The target is a tetratricopeptide repeat protein from Nostoc sp.

Target sequence: MNSAKTIKLLIKQVKYAENIRNYQEAEVLWLSIIKLKPDDVVAYVRLAKLLSDQNKTEAALALYQQALKIEPSVQIYTDLGIWLLGIRKPEEAIAAFQEALRLNPGHQNAAQAFNKLQHNSHDR

Starting binder sequence: MTLREQARSALAIIREFLAEGADDASPEARAEYDRASRIAIIAFLEMGERRRRGEPDEDEEDDQ

Computed backbone of the complex, before any changes:
Amino acid sequence: MNSAKTIKLLIKQVKYAENIRNYQEAEVLWLSIIKLKPDDVVAYVRLAKLLSDQNKTEAALALYQQALKIEPSVQIYTDLGIWLLGIRKPEEAIAAFQEALRLNPGHQNAAQAFNKLQHNSHDR
Amino acid sequence: MTLREQARSALAIIREFLAEGADDASPEARAEYDRASRIAIIAFLEMGERRRRGEPDEDEEDDQ
């Protein structure tokens, strides 16, 4: 019964793999962490970002959505919205920023993105 | 620097912030993250607007 020690070791290993830019090993390590701790929101987001760098958009989106299902977060919704803009899905980005604003109506970056996407041509 | 390069630089900062655990971030790290998020948003919105107007994307010049 050393799952906590195993997870701690995996965390050290994945930080090292990312520091030396061995993203293939980082992917394997994040998957191992998820197997041992299926509610680790950071692991899902980190893996989503690694898969997005490999153009595995559908898998990355599913991992973002799993993270948000576990722990809705203004930061994760905002990061998701930014990523969706980058992959040319502005209607989905609007939805993500809207969810960020539902959680925190005063969030400046989400509000600016949402307003520009909704009223881009005439509200200036 | 191109809009794509600006966005990539900003995304690297955003990525590192999440790796450090957002809940315990210093005020300085959070400010850097917020600035990077604004830069990425502005860059991607401008790239999208140029595409809607039919203008060449700066990124297309890098494919040569």

Every structure here is computed rather than measured, and each effect on binding comes from rating a predicted interface.

Which way does binding move with E49W in the binder's second helix? Downward: predicted binding deteriorates sharply. The glutamate only grazes the target's N120, and with tryptophan the binder cannot be placed reliably. A bulky ring may be hard to accommodate at this polar edge, though so faint a contact explains little.

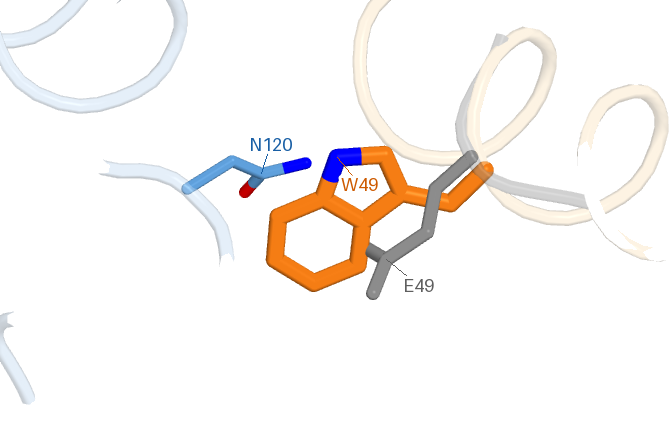
E49W is laid onto the earlier design's pose near target N120, with the old side chain gray, the new one orange and target residues blue. Only one of the repeated predictions is pictured each time, with dashes for its possible hydrogen bonds; only those that persist from model to model count as bonds in the text.

Is modelled binding diminished by R38N, on the same helix? No, it is predicted to be enhanced. The arginine merely brushes the target's N109 and Q112, whereas asparagine hydrogen-bonds to both. A short amide that can donate and accept hydrogen bonds plausibly suits these two amide neighbors. R38N is carried forward.

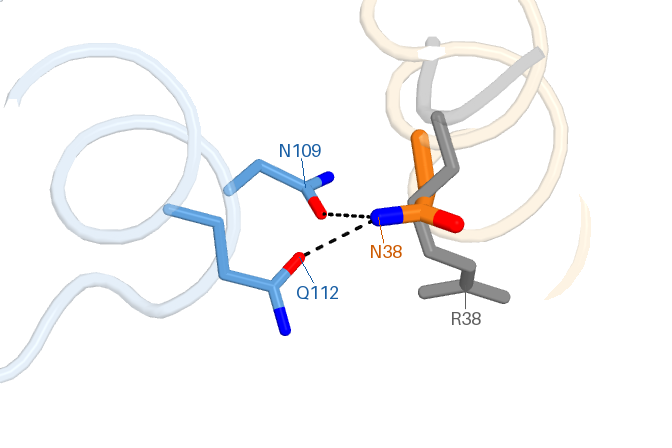
R38N is shown with target N109 and Q112.

Relative to the best design so far, would S37D be expected to raise or lower binding? Lower it, most likely, and by a lot. This second-helix serine lies lightly against the target's I82 and N109, and the aspartate design has no dependable docking arrangement. Burying a charge beside isoleucine probably costs too much in lost contact with water.

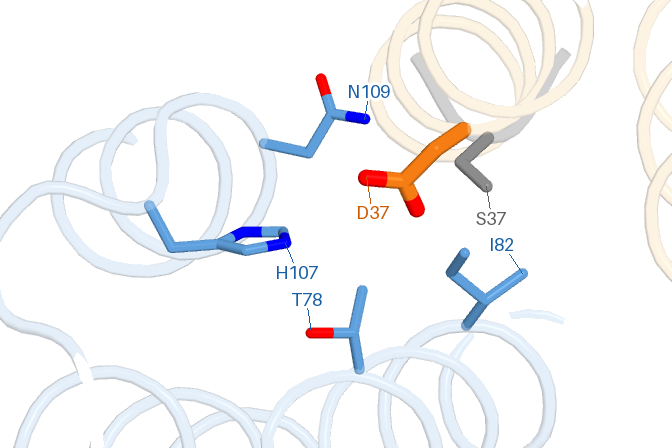
S37D is laid onto the earlier pose among target T78, I82, H107 and N109.

How would predicted binding shift if the binder took on L45F? It would probably not shift. Leucine, on the second helix, nestles against the target's L85, K116 and L117. Phenylalanine keeps K116 and reaches N120 but gives up both leucines, while binder N38 loses its hydrogen bond to target N109. The ring seems to trade contacts without adding value, and leucine stays.

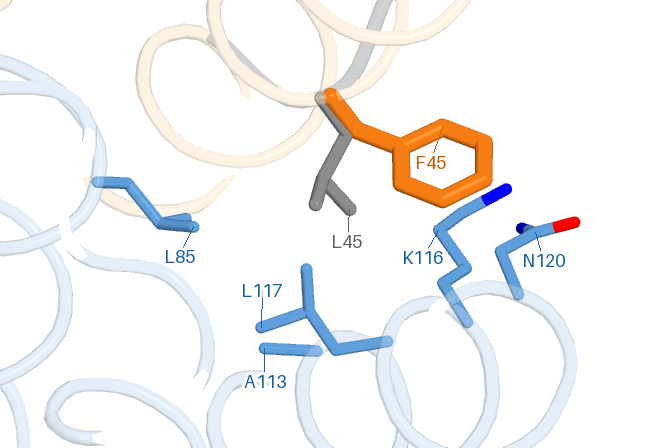
L45F is shown with target L85, K116, L117 and N120.

In which direction does A40V take binding? Predicted binding falls steeply. The second-helix alanine just reaches the target's I82, and with valine no trustworthy complex emerges. More hydrophobic surface might seem helpful here, but valine branches close to the backbone, so it may crowd the site or destabilize the helix.

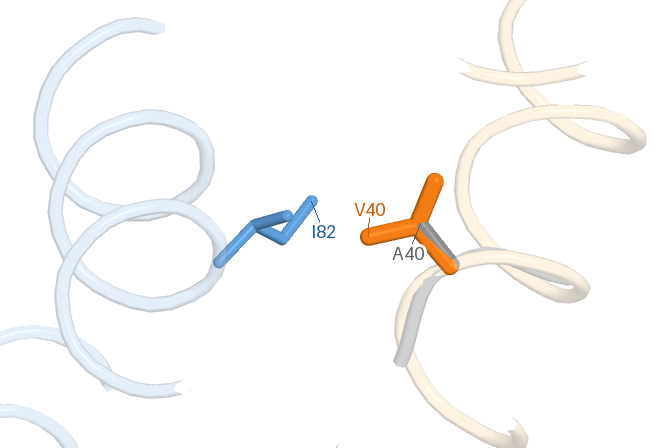
A40V is laid onto the earlier pose beside target I82.

Does R52L diminish computed binding? Yes, the prediction is a large loss. Arginine, late in the second helix, rests against the target's N120, and leucine leaves the binder's position uncertain. A long, polar side chain may suit this rim better, although one contact hardly accounts for so large a drop.

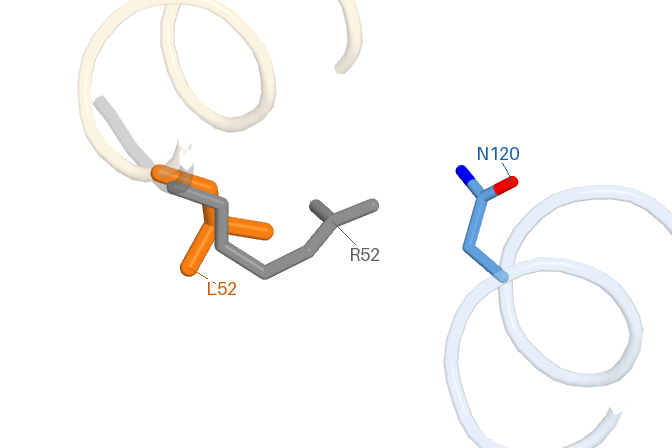
R52L is shown with target N120.

Would A19R+Y33R be expected to raise or lower binding? It is predicted to lower it, severely. Before the change, first-helix A19 sits against the target's R46, while second-helix Y33 leans on target Q75 and hydrogen-bonds to D79. Afterward there is no reliable complex to inspect. An arginine facing R46 could be repelled, and the tyrosine's contacts may be missed, but neither substitution can be blamed individually.

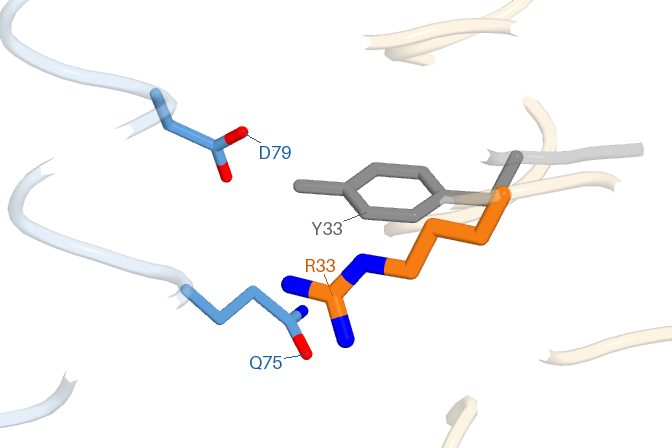
Y33R is laid onto the earlier pose near target Q75 and D79.

What would happen to modelled binding with F44T? It would likely weaken greatly. This second-helix phenylalanine covers the target's I82, L85 and G86, a nonpolar patch where glycine leaves room for a ring. With threonine the binder finds no convincing placement, presumably because a small, partly polar side chain cannot fill that space.

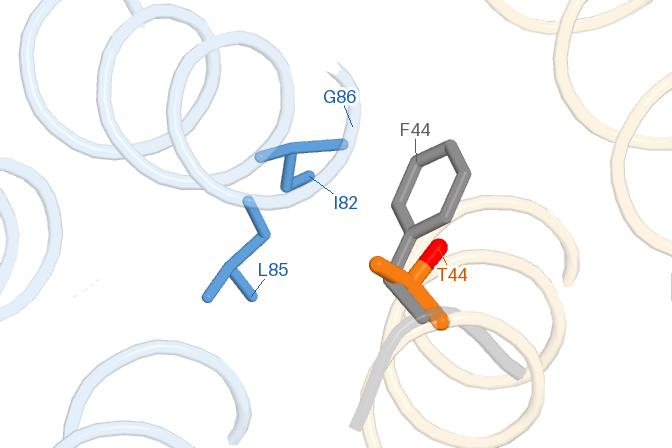
F44T is laid onto the earlier pose over target I82, L85 and G86.

Which way does binding go with R15D+A19D, both on the first helix? Upward: predicted binding improves greatly. Binder R15 forms a salt bridge with the target's D53 but sits close to the like charge of R46. D15 instead lies against R46 and pairs with target K49. Where A19 simply touched R46, D19 forms a salt bridge with it and also contacts target K15.

Matching acids to this basic patch is the likely explanation, though the credit belongs to the pair. The gain comes even as binder N38 loses both its hydrogen bonds. Both aspartates join R38N in the best design so far.

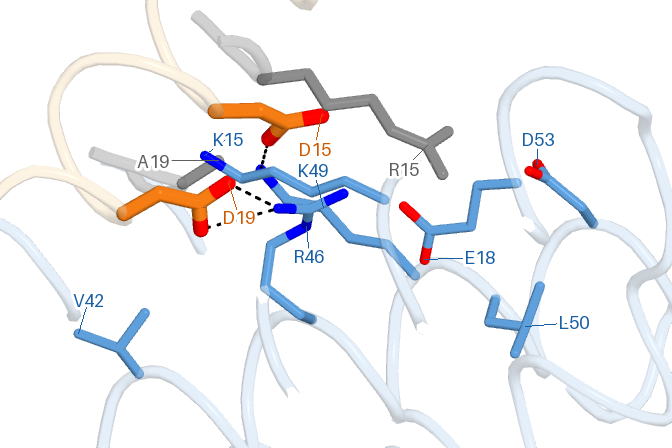
R15D+A19D is shown with target residues including K15, R46, K49 and D53.

With those aspartates in place, is computed binding diminished by L45F? No, it is predicted to be about the same. Phenylalanine now retains the target's K116 and L117, again losing L85 and gaining N120, and binder E49 and R52 add hydrogen bonds to N120. The extra contacts bring no clear benefit, so leucine remains.

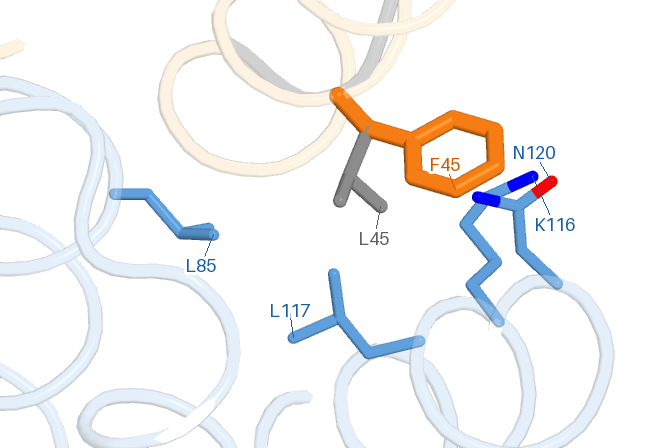
L45F is shown with target L85, K116, L117 and N120.

Is E20N predicted to raise or lower binding? Neither; it is expected to leave binding unchanged. The first-helix glutamate only skims the target's K15, and asparagine makes no lasting contact, although binder N38 regains its hydrogen bond to target Q112. This charge appears too peripheral to matter, and the substitution is not kept.

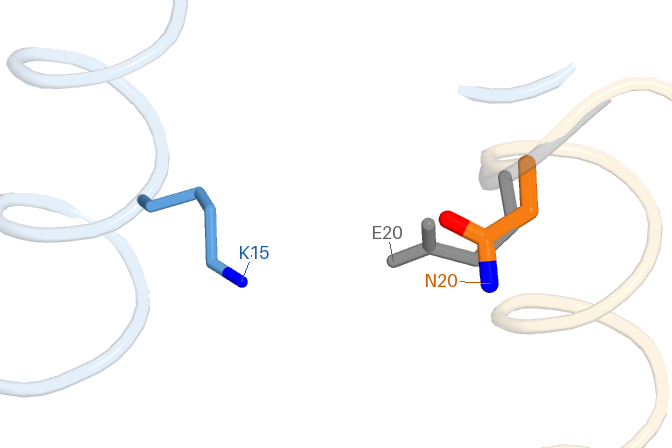
E20N is shown with target K15.

How would predicted binding respond to L11Y, on the first helix? It would probably weaken a great deal. Leucine scarcely meets the target's I82, whereas tyrosine presses against K49 and I82 and hydrogen-bonds to the backbone of W83. Binder A22 also gains contact with target Q75. These additions do not explain the loss, and they show that a busier interface need not be a better one.

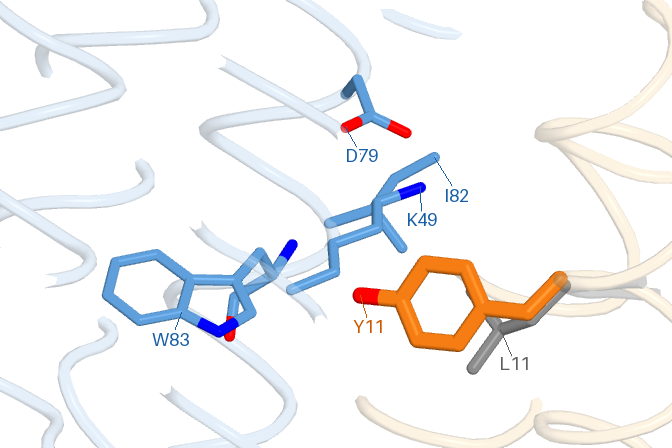
L11Y is shown with target K49, D79, I82 and W83.

Where does A40V+R52W send binding? Far downward, in the prediction. Binder A40 lightly touches the target's I82, R52 by now has no consistent partner, and the altered binder cannot be docked with any certainty. A40V alone was damaging in an earlier design, so it could be sufficient here, and the tryptophan's own effect is unknown.

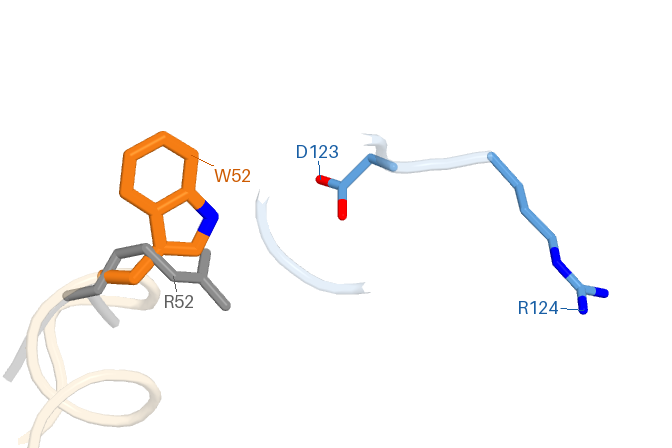
R52W is shown with target D123 and R124.

Is modelled binding reduced by Y33T? No, it is expected to be essentially undiminished. In the best design so far, the tyrosine rests on the target's Q75 without its earlier hydrogen bond to D79. Threonine hardly reaches Q75, but binder F17 moves into contact with it and may compensate. The ring looks dispensable, yet with nothing gained, Y33 stays.

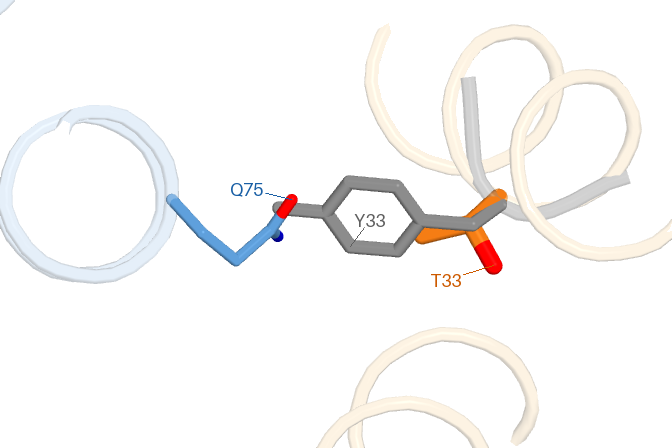
Y33T is shown with target Q75.

Would I42D, on the second helix, be expected to raise or lower binding? Most likely neither. Isoleucine has only a glancing contact with the target's Q112, while aspartate forms a salt bridge with K116. Elsewhere, binder E16 pairs with target K15, and binder L18 and A22 meet target D79 and Q75, respectively. Exposed ion pairs compete with water, which may be why little is gained. The substitution is set aside.

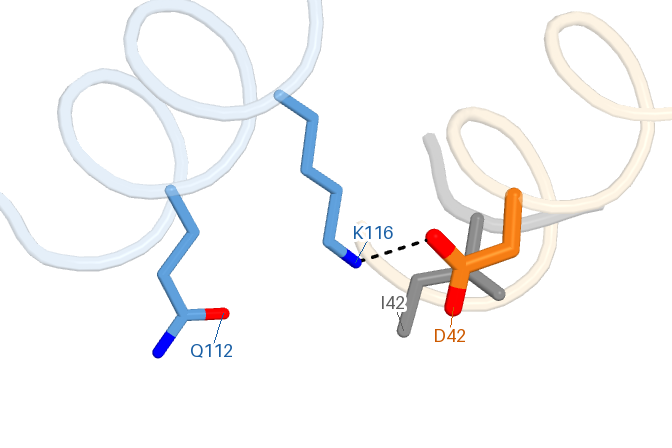
I42D is shown with target Q112 and K116.

How would computed binding change if the binder took on D34G? It would probably hold steady. Aspartate and glycine both make a backbone hydrogen bond with the target's N109, so this second-helix contact apparently needs no side chain. Binder E16 again pairs with target K15, without clear benefit, and D34 is retained.

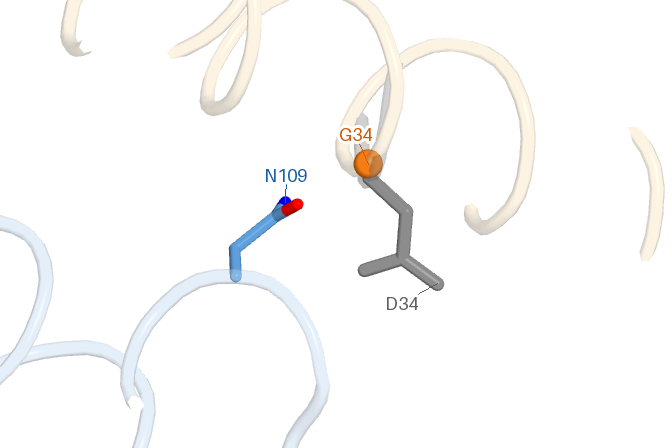
D34G is shown with target N109.

Which way does S37L move binding? Upward: predicted binding improves. Where serine made only slight contact with the target's I82 and N109, leucine settles against T78 and N109. Binder L18 also gains contacts with target Q75 and D79, and binder E16 bridges to target K15. Set beside the S37D result, this suggests a sheltered site that welcomes nonpolar bulk but not a negative charge. S37L is kept.

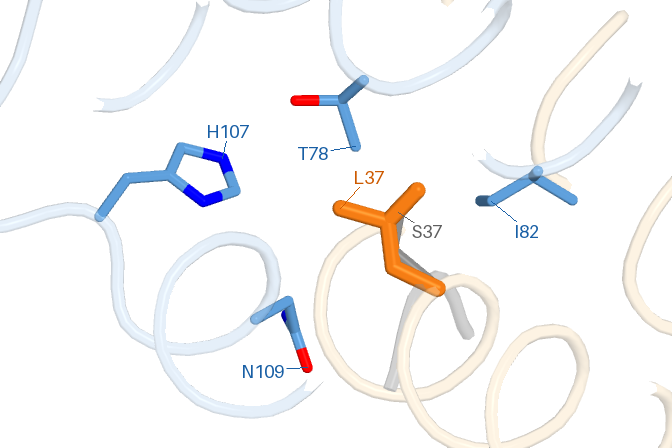
S37L is shown with target T78, I82, H107 and N109.

The best design overall carries R15D+A19D+S37L+R38N. It has a confidently modelled interface and is predicted to bind far better than the starting binder.

Final binder sequence: MTLREQARSALAIIDEFLDEGADDASPEARAEYDRALNIAIIAFLEMGERRRRGEPDEDEEDDQ

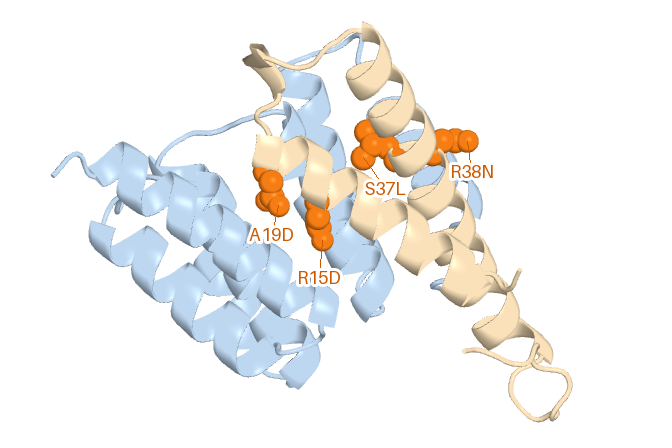
The whole final complex is shown with the target pale blue, the binder pale orange and the side chains that differ from the start as orange spheres.

So what does this target want? The predictions favor a nonpolar core on the binder's second helix: L37 against target T78 and N109, F44 over I82, L85 and G86, and L45 against L85, K116 and L117. Binder I41, never varied, sits among target I82, F97, N109 and A113. Phenylalanine is tolerated at 45 but adds nothing.

On the first helix, they favor acids at 15 and 19 together, facing the target's K15, R46 and K49. Asparagine is preferred to arginine at binder position 38, although its hydrogen bonds come and go. Binder positions 20, 33, 34 and 42 each accept a substitution with little effect.

The predictions argue against aspartate at 37, a small polar residue at 44, valine at 40, large aromatics at 11 or 49, leucine at 52, and arginines at 19 and 33 together. Above all, they favor side chains that match the local charge and space over ones that merely add contacts.